A binder for this site on a glutaredoxin from Eubacteriaceae has to cover an exposed Cys-Pro-Phe-Cys motif while accommodating the tryptophans, threonines, arginines and aspartates around it. The chemical problem is to bury the nonpolar surface without stranding polar groups away from water. The starting design was a helical minibinder of 78 residues.

Target sequence: MKAENVKLYTWPTCPFCNRAKRLLDELEIPFIDHDIWGKDDEKAALIERTGQTTVPYVFFGDHFIGGCDDLVAMAEAGDIEK

Starting binder: GKSYRDLEDLEEATAYIMAQFDEVIDEAEEVLDDRSMRRIQERYQALMEASRDDPEEQLRKKVLFLRGLRELVRRARQ

A model of the two together, with the target as the first chain:
Amino acid sequence: MKAENVKLYTWPTCPFCNRAKRLLDELEIPFIDHDIWGKDDEKAALIERTGQTTVPYVFFGDHFIGGCDDLVAMAEAGDIEK
Amino acid sequence: GKSYRDLEDLEEATAYIMAQFDEVIDEAEEVLDDRSMRRIQERYQALMEASRDDPEEQLRKKVLFLRGLRELVRRARQ
Repeated sequence: MKAENVKLYTWPTCPFCNRAKRLLDELEIPFIDHDIWGKDDEKAALIERTGQTTVPYVFFGDHFIGGCDDLVAMAEAGDIEK
Repeated sequence: GKSYRDLEDLEEATAYIMAQFDEVIDEAEEVLDDRSMRRIQERYQALMEASRDDPEEQLRKKVLFLRGLRELVRRARQ
């Protein structure tokens, strides 16, 4: 899957968010990070949109990838295209 | 995790703990399966949500969680 217009929705003190960011940095994939800690309406909208209740939320453009575990699995499978 | 007198000390302690946490997550990823990692993520985030209005309690929970995670990794490597 092509990694364009990558966006993360994260918490500032979440090690899984940090891991996802490090992976994208290692792959040299630019991303925008949205800090949503304490923003209940934004988190509720993300849960409604995705069904996922945990951060990070990872998007390639309009495609929801999942969380940290999903991004790592995708990278390990060689499925991320810069 | 002990009493923290002001926000500056709390922020500094949090940063120190998060650096440790990031390292241990990398180690855990190497030795634990995806289901275990997902369960750990869910547990951690539930603890943070439960203490969202108490930064001192959040730090205490981070420290305890990190200690448990280190033990889990150590056992998985045996």

All structures and changes in binding described here were computed, and none was measured in the laboratory. Each variant carried one or two swaps in the binder and was compared with the running best, initially the starting design.

## Y44R+Q58V

Binder Tyr44, in helix 2, lay against target Pro15 and Phe16 and hydrogen-bonded to the Thr13 backbone. Gln58, in helix 3, grazed target Trp37. The predicted effect of Y44R+Q58V was to reduce binding sharply. The variant could not be placed reliably on the target. A charged arginine may suit this nonpolar patch poorly, though the two swaps were not separated.

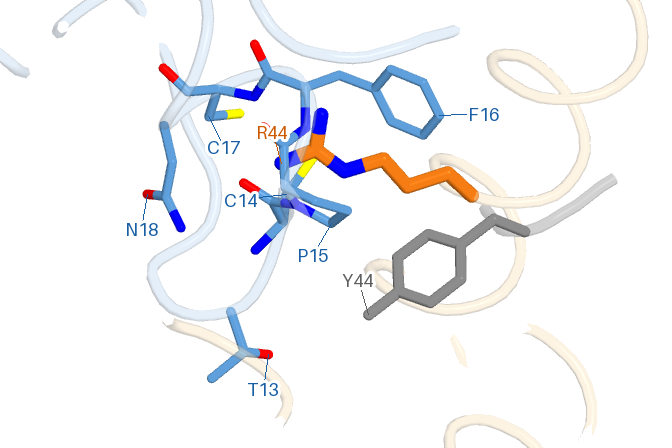
Y44R, laid onto the earlier pose near target Thr13, Pro15 and Phe16, with the old side chain gray, the new one orange and target residues blue. Here and below, any dashes link polar atoms that lie close in one sampled model; the description keeps to bonds found in a majority of the models.

## I40L+Q41A

In helix 2, binder Ile40 brushed target Phe16, while Gln41 touched Phe16 and hydrogen-bonded to Thr54. The modelled interface with I40L+Q41A was better, and the variant became the running best. Leu40 remained peripheral and Ala41 kept only the Phe16 contact, but binder Glu42 now met target Thr54 and binder Arg38 gained a salt bridge to target Asp70. A smaller residue at 41 may have let the helix settle, although neither swap was tested alone.

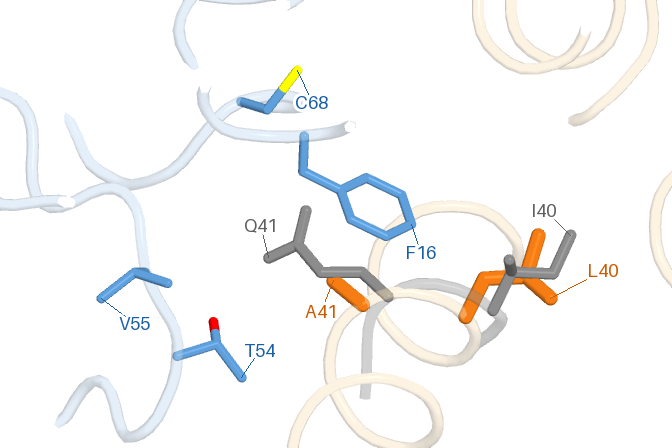
I40L+Q41A beside target Phe16, Thr54, Val55 and Cys68.

## I25L

Binder Ile25, in helix 1, fitted against target Pro15, Phe16 and Arg19. I25L was predicted to make the design bind less well. Leucine kept the two rings but lost Arg19, and binder Asp22 drew away from target Asn18. Since the side chains are isomers, shape was the likely cause, with isoleucine's branch near the backbone filling the space better.

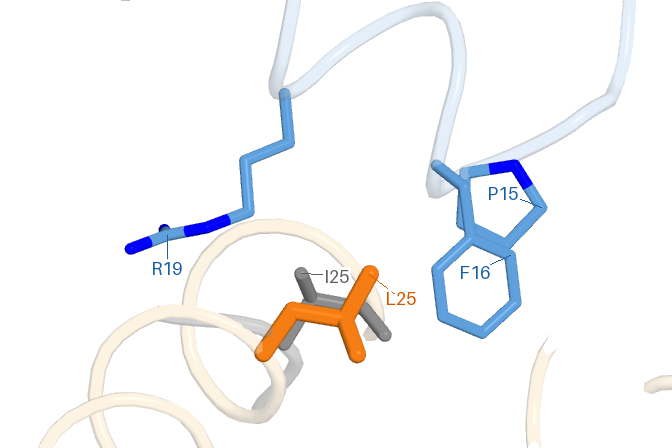
I25L beside target Pro15, Phe16 and Arg19.

## A41K+Y44Q

Binder Ala41 rested on target Phe16, and Tyr44 spanned target Thr13, Pro15 and Phe16. With A41K+Y44Q, the binder was expected to be far looser than the running best. Lys41 reached target Thr54 and formed a salt bridge with Asp69, but Gln44 retained only Pro15. Losing the aromatic ring plausibly outweighed the new ion pair, though lysine may itself have been a burden.

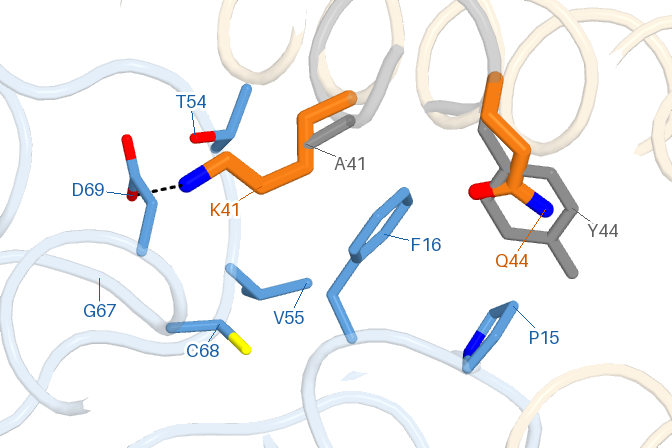
A41K+Y44Q among target Pro15, Phe16, Thr54 and Asp69.

## L7F+I25L

Binder Leu7, in helix 1, had no lasting contact with the target, whereas Ile25 touched target Pro15, Phe16 and Arg19. In the L7F+I25L variant, the computed hold on the target was much weaker. Leu25 again lost Arg19, and Phe7 made no steady contact. The drop exceeded that of I25L alone, suggesting an added cost from Phe7 that the contacts did not explain.

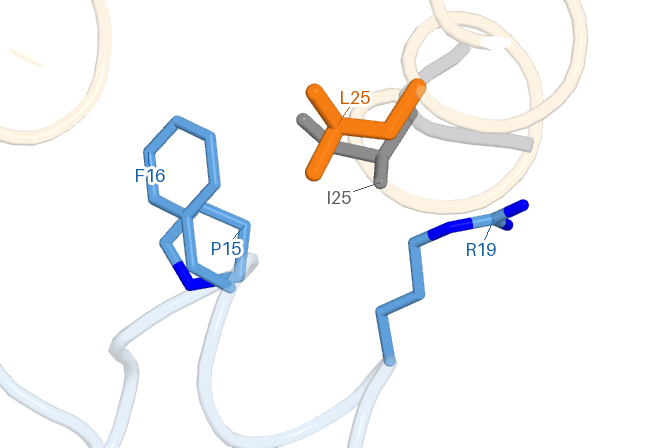
The I25L swap of this pair, with target Pro15, Phe16 and Arg19.

## E29I

Binder Glu29, in helix 1, lay against target Arg19 and Val72 and formed a salt bridge with the arginine. E29I had essentially no predicted effect, and the running best stood. Isoleucine touched both residues without the ion pair. Nonpolar contact may have compensated, or the salt bridge may have been worth little.

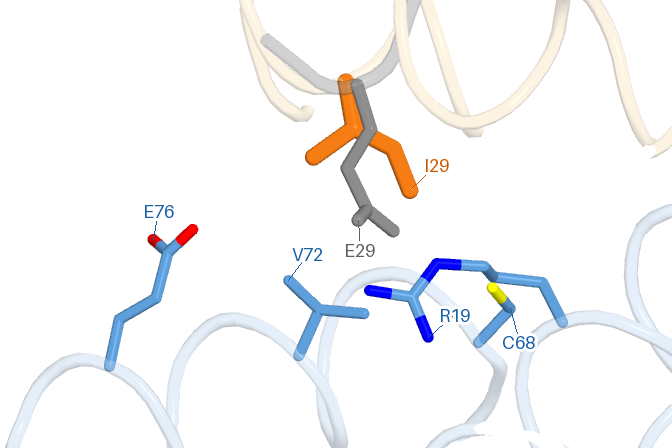
E29I near target Arg19, Cys68 and Val72.

## F21I+E42S

Binder Phe21, in helix 1, leaned on target Pro15, and Glu42 on target Thr54. F21I+E42S did next to nothing to predicted binding and was not kept. Ile21 still met Pro15, while Ser42 hardly reached Thr54. Binder Tyr44 shifted from target Phe16 toward Thr13 and Cys14, and binder Phe65 picked up Phe16, so local repacking may have absorbed the changes.

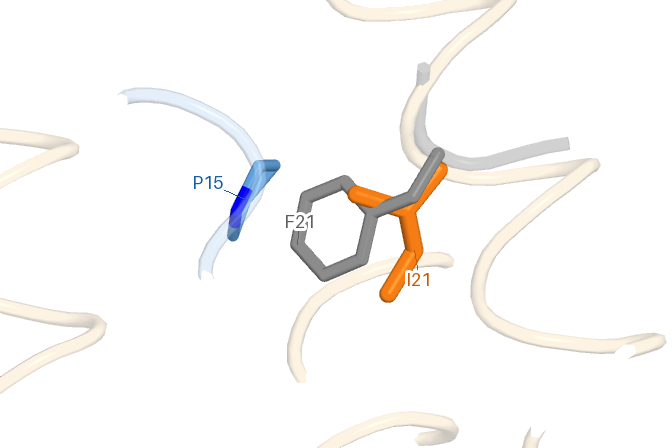
F21I next to target Pro15.

## A41E+E57R

Binder Ala41 touched target Phe16, while Glu57, in helix 3, had no regular partner on the target. The modelled interface with A41E+E57R was poorer than that of the running best. Glu41 kept Phe16 but brought its negative charge close to target Asp69, and Arg57 stayed out of contact. Repulsion was a plausible cause, though an indirect effect of Arg57 could not be excluded.

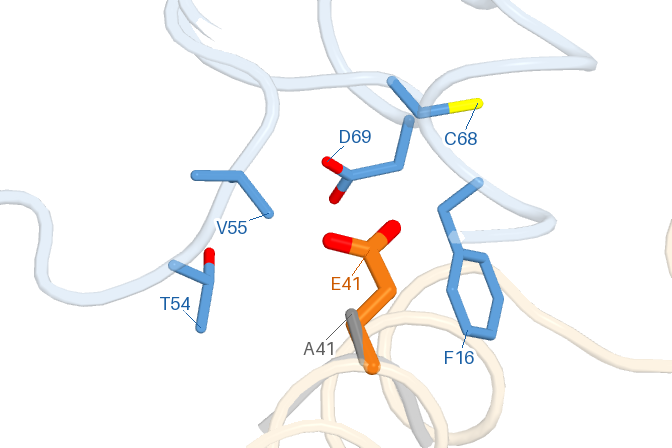
A41E near target Phe16, Thr54 and Asp69.

## D22E

Binder Asp22, in helix 1, hydrogen-bonded to target Asn18 and held target Arg22 through a salt bridge and a backbone hydrogen bond. D22E was predicted to make the design bind more weakly. Glutamate preserved everything but the backbone bond, which F21I+E42S had also lost without penalty. The contacts thus explained little, though a longer side chain may cost more to hold in place.

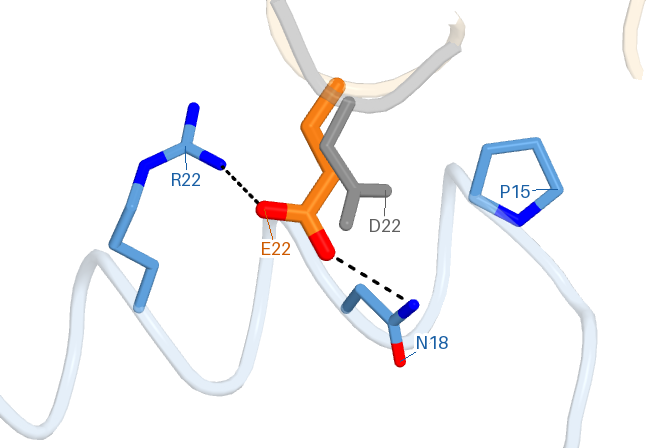
D22E with target Pro15, Asn18 and Arg22.

## R38K+Y44F

Binder Arg38, in helix 2, paired with target Asp69 and Asp70, while Tyr44 covered target Pro15 and Phe16 and bonded to the Thr13 backbone. With R38K+Y44F, expected binding was on par with the running best, which was retained. Lysine kept both salt bridges. Phenylalanine gave up the hydrogen bond but lay against target Cys14, Pro15 and Phe16, suggesting that the ring mattered more than the hydroxyl.

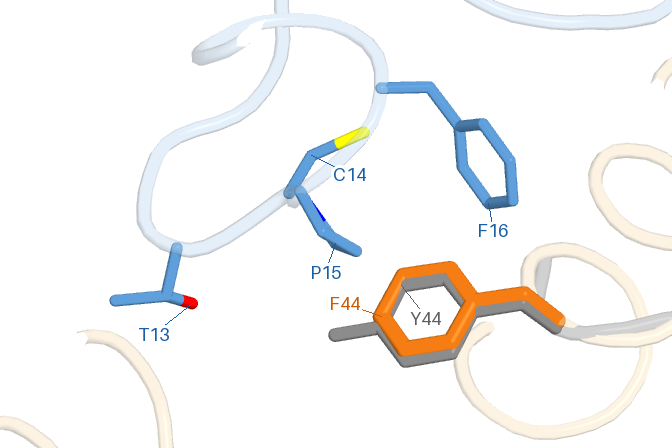
Y44F against target Thr13, Cys14, Pro15 and Phe16.

## I25A+R52A

Binder Ile25 contacted target Pro15, Phe16 and Arg19. Arg52, in the loop after helix 2, lay on target Trp37 and paired with Asp40. In the I25A+R52A variant, the predicted hold was far weaker. Ala25 reached only Pro15, Ala52 kept Trp37 without the salt bridge, and binder Tyr44 slipped off target Phe16. Both lost packing and lost charge could have contributed.

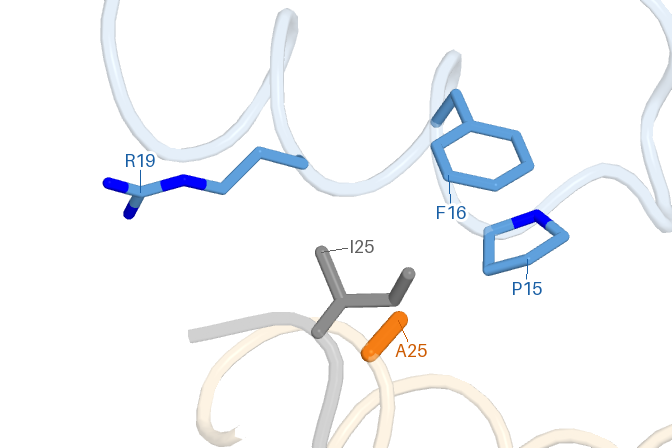
I25A beside target Pro15, Phe16 and Arg19.

## L40Q

Binder Leu40 only skimmed target Phe16. L40Q was computed to be about neutral and was not carried forward. Glutamine skimmed the same ring, so this position probably lay too near the edge for polarity to matter. Binder Asp22 lost its hydrogen bond to target Asn18 here too, which made that bond a doubtful explanation for the I25L result.

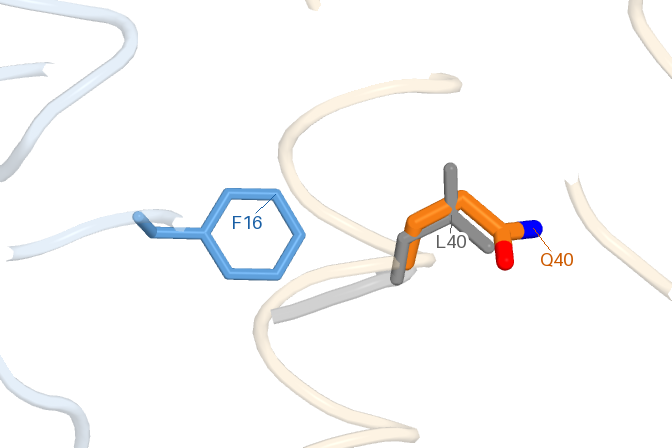
L40Q near target Phe16.

## Q45F

Binder Gln45, in helix 2, nestled against target Trp11, Thr54 and Val55 and hydrogen-bonded to the Val55 backbone. The predicted effect of Q45F was a large reduction in binding. Phenylalanine kept those neighbors and added target Lys43 and Thr53, but could not make the hydrogen bond. Broader contact apparently did not repay covering a backbone polar group with a bulky ring.

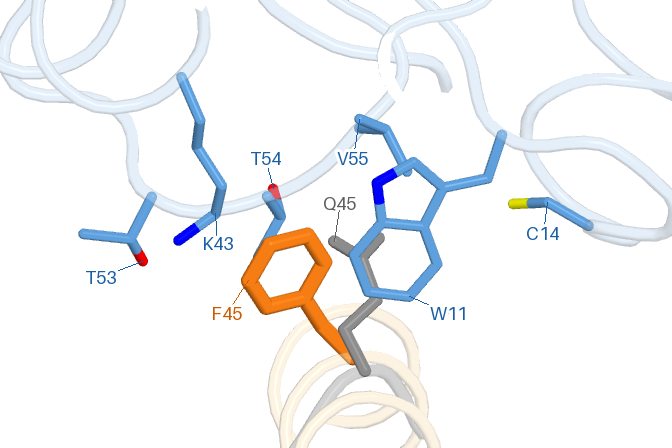
Q45F among target Trp11, Lys43, Thr53, Thr54 and Val55.

## T14E+R52S

Binder Thr14, in helix 1, touched target Thr13, and Arg52 engaged target Trp37 and Asp40. The modelled interface with T14E+R52S was worse. Glu14 scarcely reached Thr13, Ser52 lost both partners, and binder Gln45 packed less closely with target Val55. The result was consistent with a useful role for Arg52, but did not isolate it.

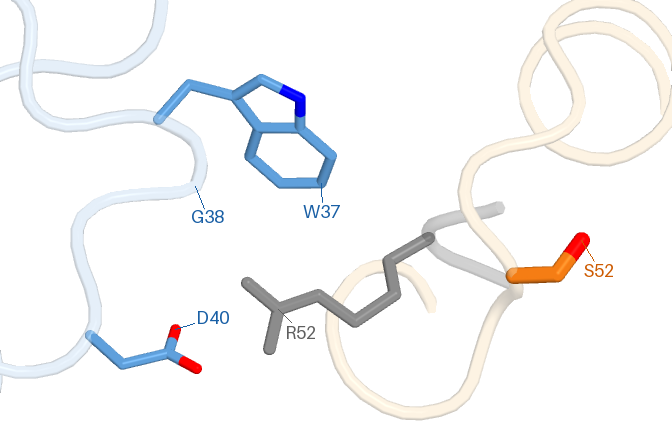
R52S near target Trp37, Gly38 and Asp40.

## R38K

Binder Arg38 lay against target Asp69 and formed salt bridges with it and Asp70. R38K alone was predicted to make the design bind no differently, so arginine stayed. Lysine reproduced those contacts, suggesting that either long, positively charged side chain could serve the acidic pair.

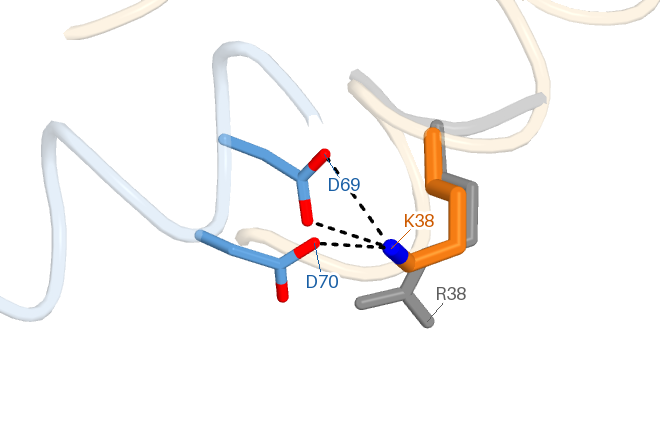
R38K facing target Asp69 and Asp70.

## R38M

The same binder arginine, bridging target Asp69 and Asp70, was next replaced by methionine. With R38M, the binder was expected to be looser than the running best. Methionine lost both salt bridges and made only glancing contact with Asp69. Because it resembles lysine in length but is neutral, the comparison pointed to charge as the useful property.

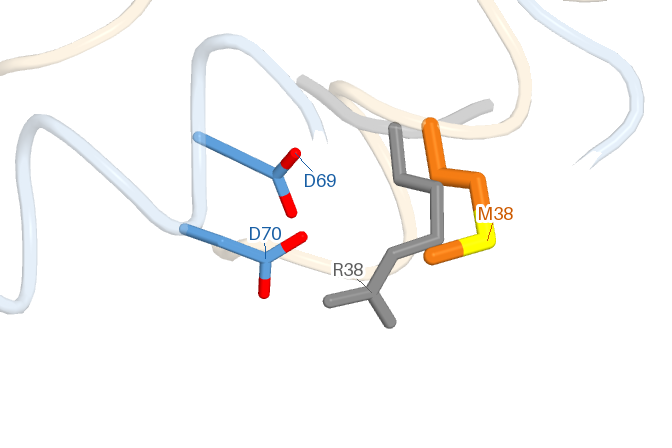
R38M facing target Asp69 and Asp70.

## E29F

Binder Glu29 touched target Val72 and paired with Arg19. In the E29F variant, the predicted hold was stronger, and it became the running best. Phenylalanine kept contact with both and extended to target Cys68 and Asp69, while binder Tyr44 gained target Cys14. Since isoleucine had been neutral here, the gain probably came from the ring's reach and broad face rather than from removing the charge.

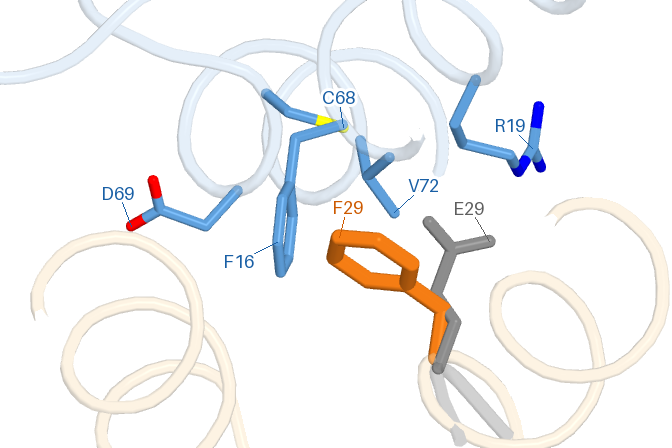
E29F among target Phe16, Arg19, Cys68, Asp69 and Val72.

## D34G

Binder Asp34, early in helix 2, lightly touched target Asp69 and Ala73. D34G was computed to be favorable and was carried forward. Glycine kept only a faint contact with Asp69. Removing a carboxylate near an acidic patch may have eased repulsion, or glycine may have relaxed the backbone, but such slight contacts could not settle the matter.

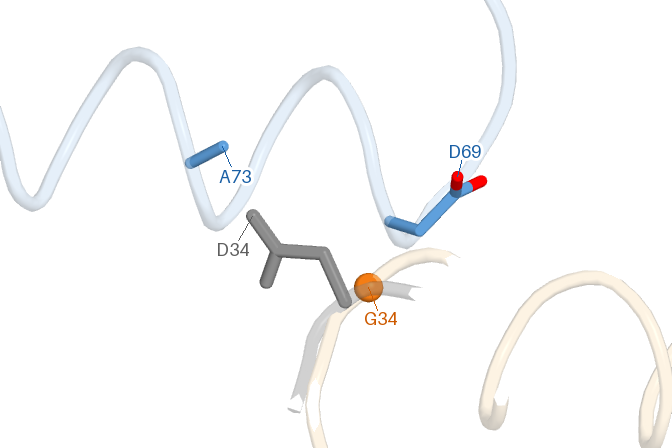
D34G near target Asp69 and Ala73.

## The resulting design

The best design overall combined E29F, D34G, I40L and Q41A. It was predicted to bind far better than the starting design, with a confidently modelled interface.

Final binder: GKSYRDLEDLEEATAYIMAQFDEVIDEAFEVLDGRSMRRLAERYQALMEASRDDPEEQLRKKVLFLRGLRELVRRARQ

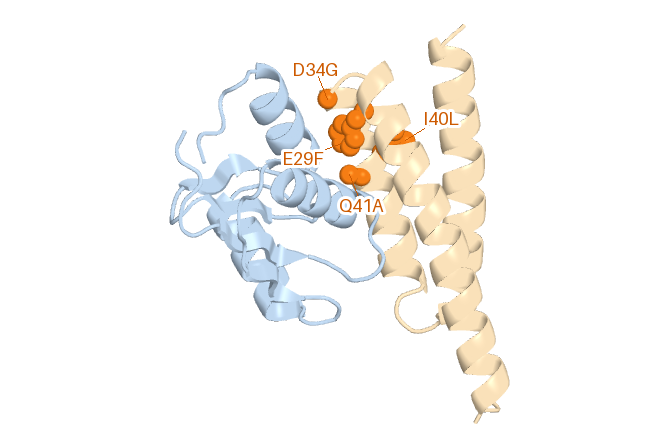
The final complex, with the target pale blue, the binder pale orange and the side chains that differ from the start as orange spheres.

## What the target asks of a binder

Over target Pro15 and Phe16, the predictions favored isoleucine at binder position 25 and an aromatic ring at 44, either tyrosine or phenylalanine. They also favored phenylalanine at 29, reaching from target Arg19 to Cys68 and Val72. Small residues did well at 34 and 41, although the evidence for Ala41 came only from paired swaps.

Around that center, the predictions favored matched polar groups: Gln45 for the target's Val55 backbone, arginine or lysine at 38 for target Asp69 and Asp70, and aspartate over glutamate at 22 for target Asn18 and Arg22. Less certainly, they supported Arg52 beside target Trp37 and Asp40. Binder positions 21, 40 and 42 appeared more tolerant.

The changes to avoid, on these predictions, were reshaping or shrinking Ile25, removing the ring at 44, neutralizing position 38, placing acids near target Asp69, and trading the backbone hydrogen bond of Gln45 for aromatic bulk.